Target: the auto-transporter adhesin head GIN domain-containing protein from Flavobacteriaceae, possibly a single domain of it.

Target sequence: MKIRIKDNSIRLRLTKTDVDDLRNKHVVACRTVISKKKLFQYELRILKDATKISAAFGNGKITLTLSPEIAHVLTETNEITVKGEQNNGSNEKLSLLIEKDLQCLDETEEDQSDMYDNPNSAC

Starting minibinder sequence: GKYFDEKYEEEVERFANFLLNQGKKYFSIRDVIFLFIVYFPGVSKKILEKVKKKVLGGFDDKLNLEKFKEFFKELVEAAAEELAKQ

A model of the two together, with the target as the first chain:
């Protein structure tokens, strides 16, 4: 699973395997070991009591939470993207975007075999 | 049953009504199993396959709301029964 953070915006991109893991395990977790005992983590999870898409940060970990309803749209339908936003406590909003990882239209060195088909037929 | 209460019934109905409002005409067995795993993520693959076989043996894959709720309840009760054997 890929993460993109730009200003007050967080975007997750899920491969086919990530979507299967979300469906079956209710969590997709990723980590990067920066140095000894220092790691950055991010995860996407389904919580039965959640009513919206939300994000939390603590202990070097970003957690995005889905309601069961929004998770079902993502895992059981052909919808590419689900969206949310939350107040960030500074009179601004944090934009949240979760989408299926589409194959690149341009040439790339990245392995795209677990990505979703791009309807524009390029790559 | 003992693991299915009035709060669960309201939550299950809210989820099912959301899917209908998105344009679904019928529920599938996959929809029932999806919701079951959300509420019971710790169930083993072995137990899940056993209770799916028990519940799937008697119904059509085009479920109305009443059948959706019934099969979810039966899955919960069947899983509780299997866990009690271990």
């Amino acid at each position: 699973m890929k993460i993109r953070i730009k200003d007050n915006s967080i975007r997750l991109r899920l491969t086919k395997t990530d979507v299967d893991d979300l469906r079956n395990k209710h969590v997709v977790a990723c980590r990067t070991v920066i140095s000894k005992k220092k790691l950055f983590q991010y995860e996407l999870r389904i919580l039965k009591d959640a009513t919206k898409i939300s994000a939390a940060f603590g202990n070097g970990k970003i957690t995005l939470t889905l309601s069961p309803e929004i998770a079902h749209v993502l895992t059981e339908t052909n919808e590419i993207t689900v969206k949310g936003e939350q107040n960030n406590g500074s009179n601004e909003k944090l934009s949240l975007l979760i989408e299926k990882d589409l194959q690149c239209l341009d040439e790339t060195e990245e392995d795209q075999s677990d990505m979703y088909d791009n309807p524009n037929s390029a790559c | 049953g003992k693991y299915f209460d009035e709060k669960y019934e309201e939550e299950v109905e809210r989820f099912a009504n959301f899917l209908l409002n998105q344009g679904k005409k019928y529920f599938s067995i996959r929809d029932v199993i999806f919701l079951f795993i959300v509420y019971f993520p710790g169930v083993s693959k072995k137990i899940l396959e056993k209770v799916k076989k028990k519940v799937l043996g008697g119904f059509d894959d085009k479920l109305n709301l009443e059948k959706f709720k019934e099969f979810f309840k039966e899955l919960v009760e069947a899983a509780a029964e299997e866990l009690a054997k271990q």

All structures and binding effects described here were predicted computationally, and none was measured.

## Design 1

The starting binder, the first reference, received p.Arg14Asn, p.Phe15Ile and p.Pro41Leu. In its first helix, Arg14 had formed a salt bridge with target Glu69, and Phe15 had rested against target Pro68, Glu69 and His72. Pro41, in a loop, had no consistent contact. The design ranked worse and was dropped. It could not be placed reliably on the target, possibly because it gave up both a charge pair and a broad aromatic surface.

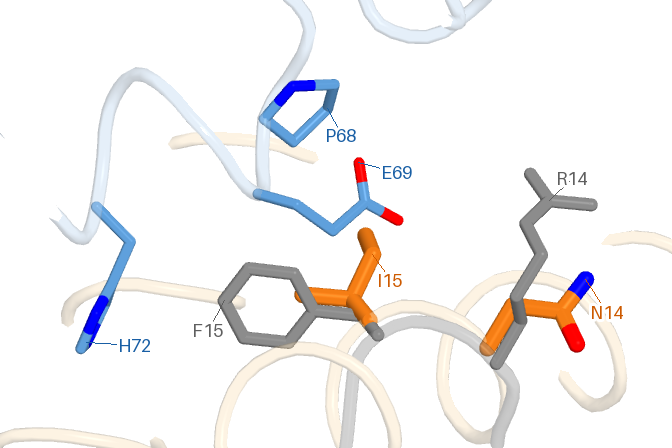
p.Phe15Ile and p.Arg14Asn overlaid on the reference pose near target Pro68, Glu69 and His72, with old side chains gray, new ones orange and target residues blue. Here and below, any dashes link polar atoms that lie close in one sampled model; the description keeps to bonds found in a majority of the models.

## Design 2

p.Val38Lys replaced a second-helix valine that lay against target His26, Lys48 and Pro68. The result ranked worse than the reference, and no dependable pose emerged. A positive charge beside target Lys48 was probably a poor substitute for a compact hydrophobic group.

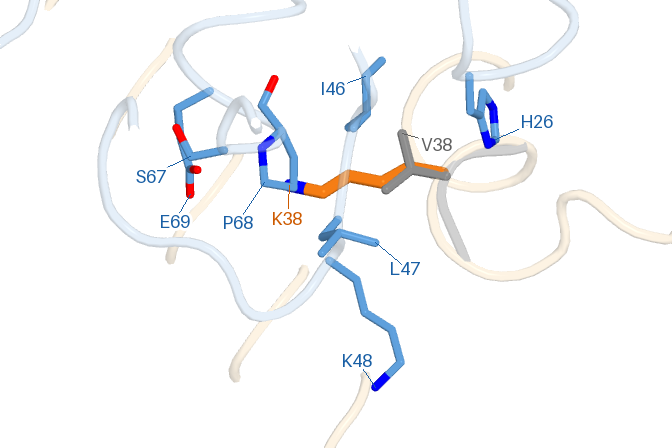
p.Val38Lys overlaid on the reference pose near target His26, Lys48 and Pro68.

## Design 3

p.Glu11Arg reversed a first-helix charge that had sat close to the negative target Asp49. This design ranked far better and became the reference. Arg11 formed a salt bridge with Asp49 and lay along target Lys48, while binder Arg14 gained packing and Phe15 a backbone hydrogen bond with target Glu69. Turning repulsion into attraction most likely explained the gain.

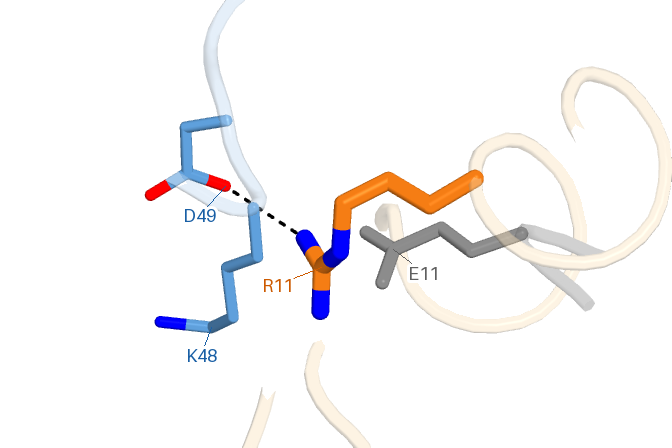
p.Glu11Arg beside target Lys48 and Asp49.

## Design 4

p.Arg11Asn and p.Phe34Asn were made together. Arg11 had engaged target Lys48 and Asp49, and Phe34, in the second helix, had covered target Pro68, Ala71, His72 and Glu76. The pair ranked far worse. Asn11 hydrogen-bonded to Asp49 and Asn34 to Glu76, but these small neutral groups apparently could not make up for the lost charge pair and ring packing.

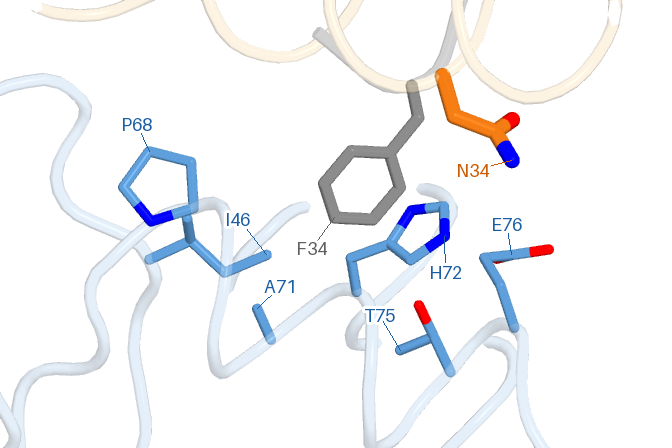
p.Phe34Asn near target Pro68, Ala71, His72 and Glu76.

## Design 5

p.Gln22Val changed a first-helix residue that had only grazed target Val73. It ranked worse, so the glutamine stayed. Val22 made no lasting contact, and binder Arg14 and Phe15 lost their recent gains with target Glu69. Valine may have been too short here, and its branched side chain tends to fit helices poorly.

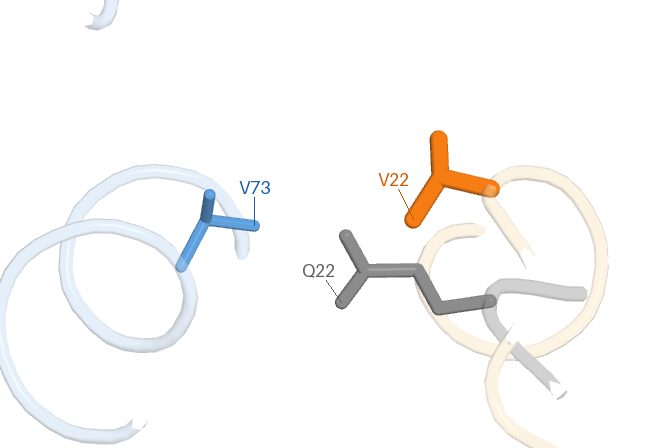
p.Gln22Val near target Val73.

## Design 6

This design combined p.Phe15Leu, p.Asp31His and p.Phe34Tyr. Both phenylalanines had packed against target Pro68, His72 and their neighbors, and Asp31, in the second helix, had hydrogen-bonded to His72. It ranked far worse, with an uncertain pose. Altering so much around His72 was a plausible cause, though no individual replacement could be blamed.

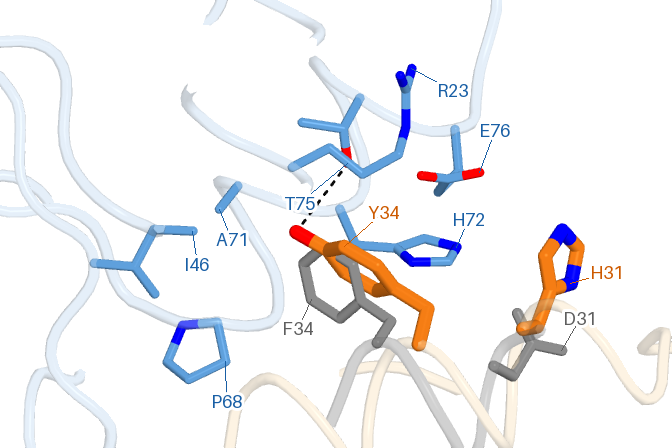
p.Phe34Tyr and p.Asp31His near target Arg23, Pro68, His72 and Glu76.

## Design 7

p.Arg11Met, p.Leu19Ala and p.Asp31Ala came next. Arg11 had paired with target Asp49, while first-helix Leu19 had packed against target His72 and Asp31 had hydrogen-bonded to it. The combination ranked far worse than the reference. Its placement was unreliable, perhaps because methionine lacked the charge for Asp49 and the alanines left His72 poorly supported.

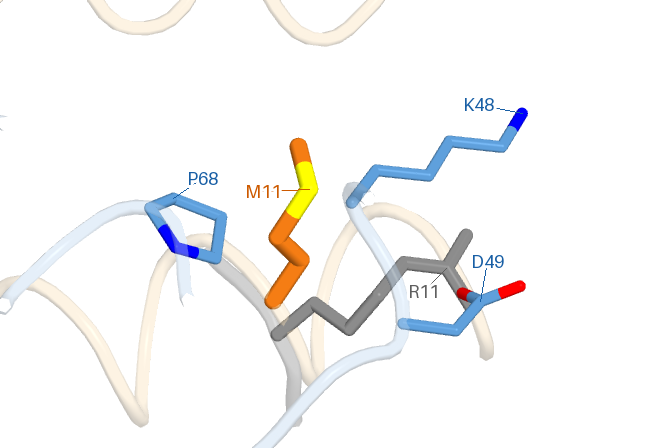
p.Arg11Met near target Lys48, Asp49 and Pro68.

## Design 8

p.Ile29Val and p.Ile37Asn both fell in the second helix. Ile29 had no regular target contact, and Ile37 had leaned on target His26. The design ranked better and became the reference. Val29 stayed clear of the target, and Asn37 only brushed His26. Binder Arg14 gained a hydrogen bond to the backbone of target Ala50, while Arg11 traded its salt bridge with target Asp49 for packing. These mixed changes did not clearly explain the improvement.

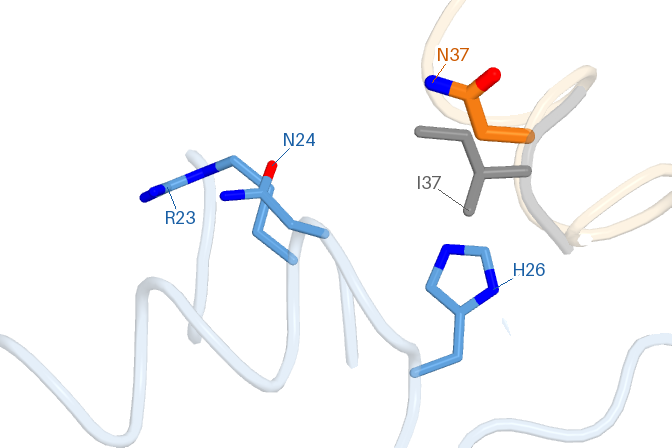
p.Ile37Asn near target Arg23, Asn24 and His26.

## Design 9

The replacements were p.Arg14His and p.Phe34Met. Arg14 had reached target Ala50, Thr51 and Glu69, and Phe34 had lain against target Ala71, His72 and Glu76. Together they ranked far worse. His14 made only a hydrogen bond to Glu69, and Met34 kept Ala71 and His72 but lost Glu76. The missing salt bridge, the missing ring or both could have been responsible.

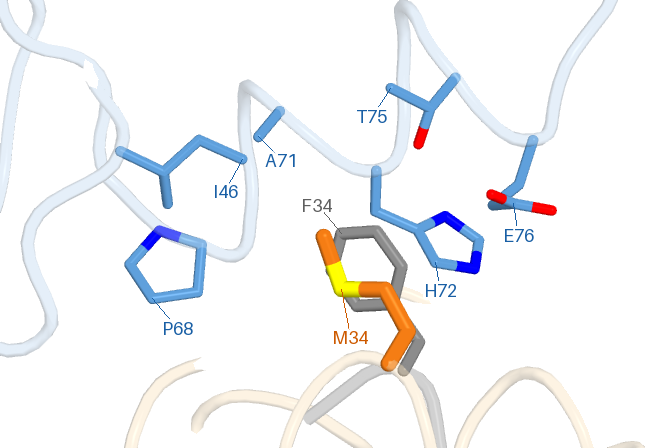
p.Phe34Met near target Ala71, His72 and Glu76.

## Design 10

p.Glu9Lys, p.Gln22Arg and p.Lys50Asn were introduced together. Gln22 had skimmed target Val73, whereas binder Glu9 and Lys50, in the first and third helices, had no persistent contact. This design ranked better, and all three were carried into the new reference. Arg22 packed against Val73 and formed a salt bridge with target Glu79, while Lys9 and Asn50 stayed off the interface. Arginine's reach and charge offered the likeliest explanation, although it was not tested alone.

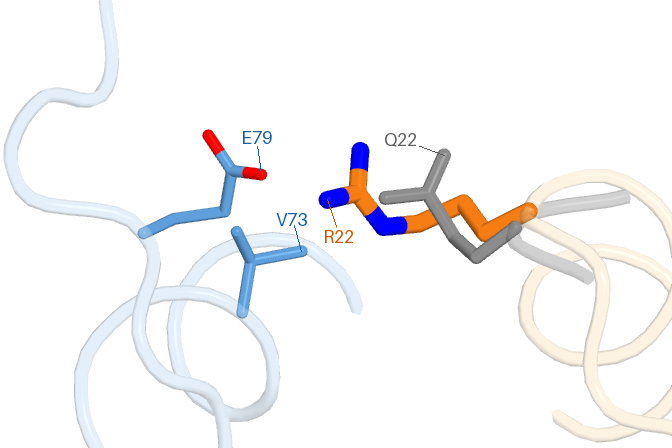
p.Gln22Arg beside target Val73 and Glu79.

## Design 11

p.Phe40Val shrank a loop residue with no stable hold on the target. The design ranked worse. Val40 also stayed off the target, and binder Val38 gained contact with target Pro68. The contacts did not explain the decline; the ring may have supported the binder's own fold.

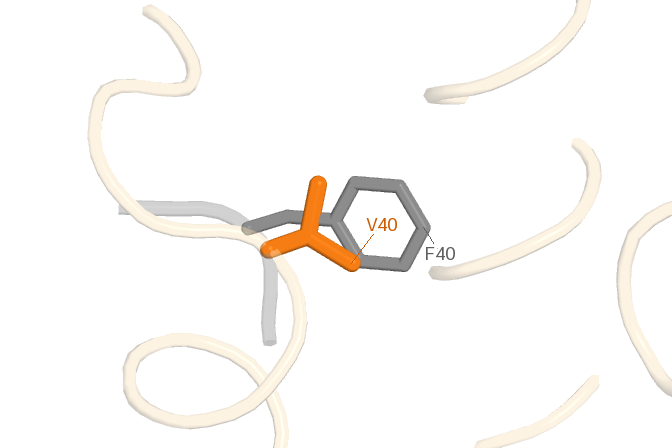
p.Phe40Val, with no target residue close enough to draw.

## Design 12

This design carried p.Phe18Val, p.Leu19Ile and p.Phe34Tyr. First-helix Phe18 had spanned target Glu69, Ile70 and Val73, Leu19 had touched His72, and Phe34 had covered Ala71, His72 and Glu76. It ranked far worse than the reference. Val18 retained only Glu69, Ile19 kept His72, and Tyr34 added hydrogen bonds at target Pro68 and His72. Binder Arg22 lost its salt bridge with target Glu79. The new hydrogen bonds seemingly could not offset the lost packing and charge pairing.

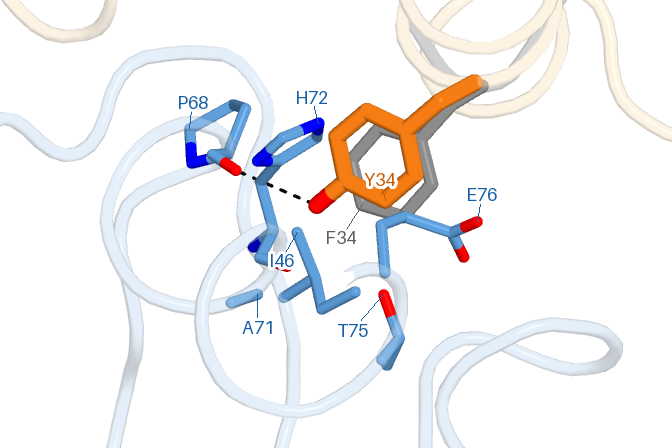
p.Phe34Tyr near target Pro68, Ala71, His72 and Glu76.

## Design 13

p.Val38Leu enlarged a side chain that now rested on target Ile46 and Lys48. The ranking was essentially unchanged, and the reference was kept. Leu38 touched target His26, Ile46 and Pro68, and binder Arg11 gained contacts with Pro68 and Glu69. The site appeared to accept either aliphatic residue without rewarding extra bulk.

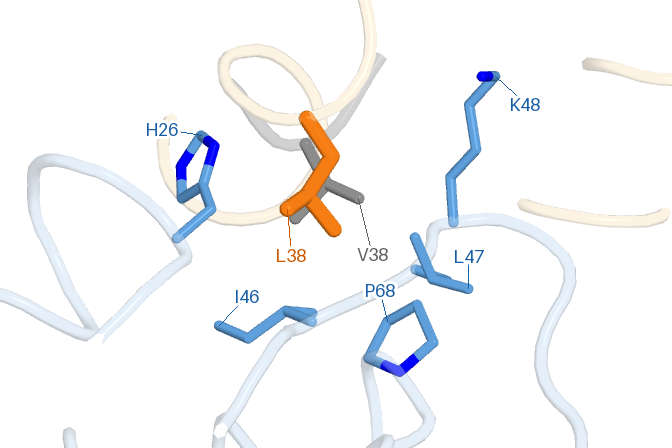
p.Val38Leu among target His26, Ile46, Lys48 and Pro68.

## Design 14

p.Phe15Tyr was paired with p.Arg22Leu. Phe15 had sat against target Pro68, Glu69 and His72, and Arg22 had engaged target Val73 and Glu79. This pairing ranked far worse. Tyr15 kept the packing and hydrogen-bonded to His72, but binder Asp31 lost its own bond to that residue. Leu22 scarcely reached Val73 and could not form a salt bridge. Competition for His72 and the lost charge may both have mattered.

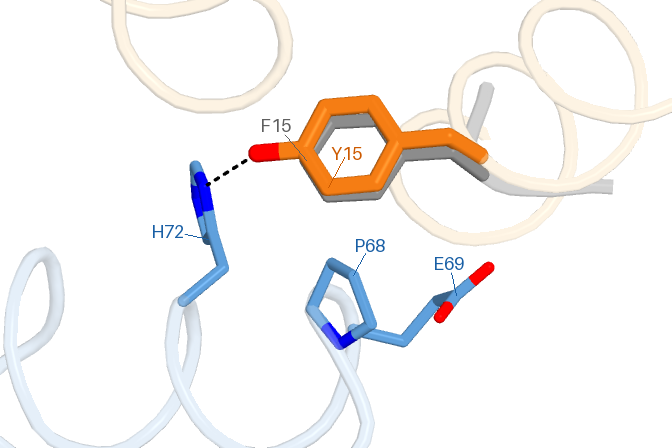
p.Phe15Tyr beside target Pro68, Glu69 and His72.

## Design 15

p.Phe18Leu, p.Leu19Trp and p.Tyr39Phe were combined. Phe18 had covered target Glu69, Ile70 and Val73, Leu19 had met His72, and second-helix Tyr39 had packed against target Lys48. The design ranked far worse and had no trustworthy pose. Leucine may have covered too little, or tryptophan may have crowded His72; the effect of removing the Tyr39 hydroxyl could not be separated.

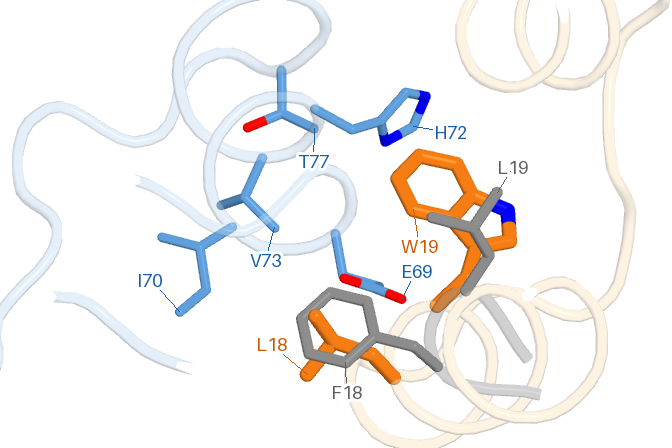
p.Phe18Leu and p.Leu19Trp near target Glu69, Ile70, His72 and Val73.

## Design 16

p.Phe40Val was tried again, now with p.Asp60Ser. Neither loop residue had consistently touched the target. The result ranked worse. Both new residues remained off the interface, though binder Val38 gained target His26 and Pro68. Since p.Phe40Val alone had also ranked worse, it may have been enough to cause the decline.

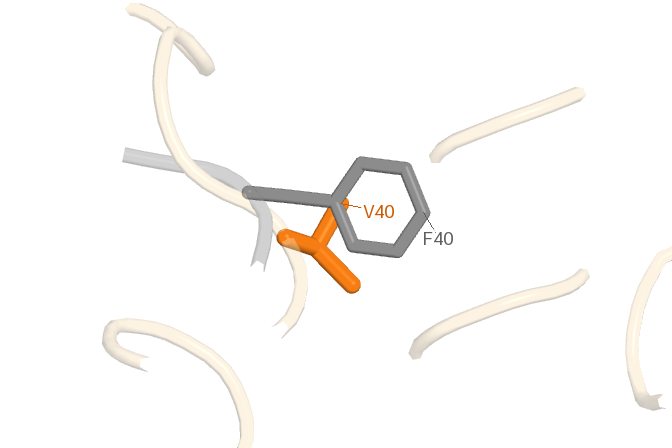
p.Phe40Val, with no target residue within drawing range.

## Design 17

p.Glu10Lys changed a first-helix residue without a regular target contact, and p.Pro41Glu a loop residue that had lightly touched target His26. Against the reference, this ranked worse. Neither new side chain held on to the target. The contacts said little, but losing proline might have loosened the loop.

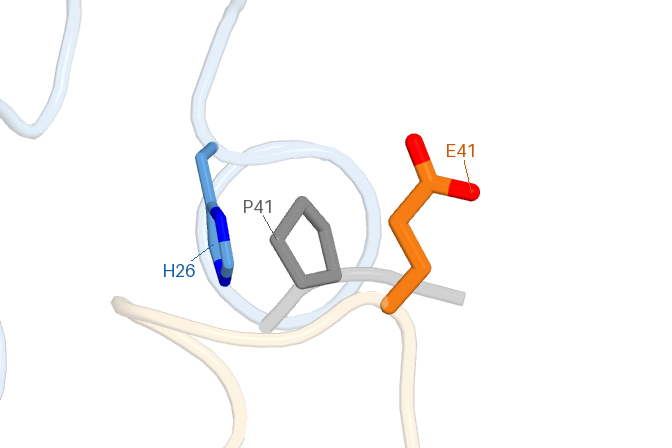
p.Pro41Glu near target His26.

## Design 18

p.Lys52Tyr and p.Ala79Ser altered the third and fourth helices, at positions with no sustained target contact. The design ranked worse. Both positions stayed off the interface, yet binder Arg30 lost its salt bridge with target Glu76 and moved away from target Arg23, while binder Arg11 approached the like-charged target Lys48. Any effect was presumably indirect.

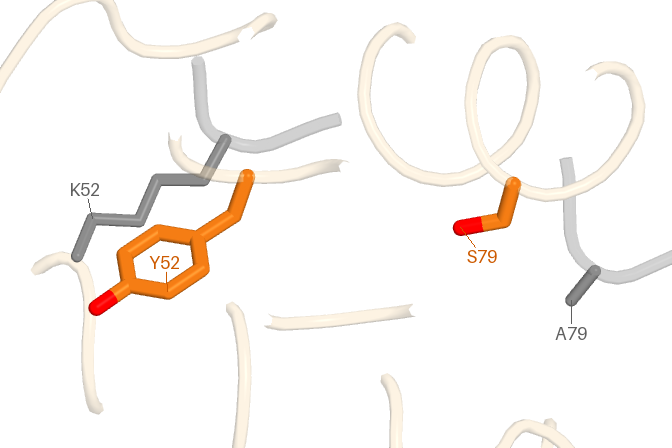
p.Lys52Tyr and p.Ala79Ser, with no target residue near enough to show.

## Design 19

p.Phe18Arg and p.Phe34Thr replaced the rings that had covered target Glu69, Ile70 and Val73, and Ala71, His72 and Glu76, respectively. The design ranked far worse, and its position on the target was unresolved. A charged side chain and a small polar one probably could not reproduce that packing.

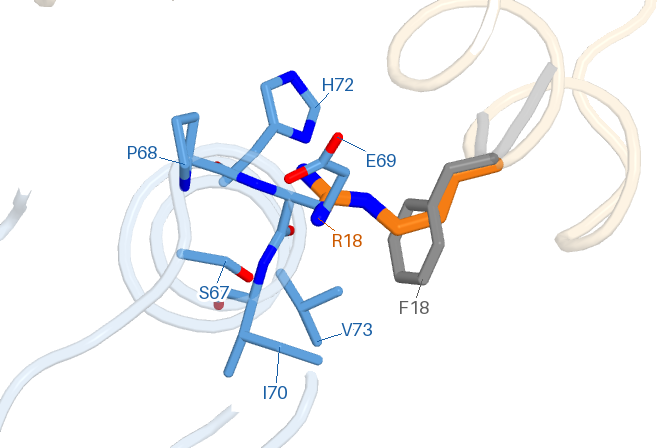
p.Phe18Arg overlaid on the reference pose near target Glu69, Ile70 and Val73.

## Final design

Design 10 was the best overall. It ranked far better than the start, had a confidently predicted interface, and carried p.Glu9Lys, p.Glu11Arg, p.Gln22Arg, p.Ile29Val, p.Ile37Asn and p.Lys50Asn.

Final sequence: GKYFDEKYKERVERFANFLLNRGKKYFSVRDVIFLFNVYFPGVSKKILENVKKKVLGGFDDKLNLEKFKEFFKELVEAAAEELAKQ

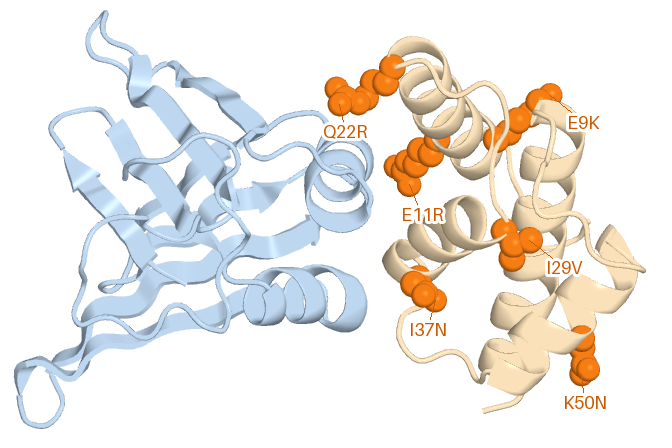
The final complex, with the target pale blue, the binder pale orange and side chains that differ from the start as orange spheres.

The predictions favored hydrophobic coverage of the target helix from Pro68 to Glu76, supplied by binder Phe15, Phe18, Leu19 and Phe34, with Asp31 hydrogen-bonding to target His72. Every design that altered these positions ranked worse, even with tyrosine for phenylalanine, although each contained several replacements.

Around this core, they favored long, positive side chains facing the target's acids. In the final model, binder Arg11 paired with Asp49, Arg14 with Glu69, Arg22 with Glu79 and Arg30 with Glu76. The evidence was clearest at position 11, where arginine alone brought a large gain. Binder position 38 suited valine or leucine, and neighboring Tyr39 packed against target Lys48.

The predictions argued against an acid facing target Asp49, a lysine at binder position 38, shorter or neutral substitutes at the arginine positions tested, and trading core packing for hydrogen bonds. They also favored keeping binder Phe40, even though it made no consistent contact with the target.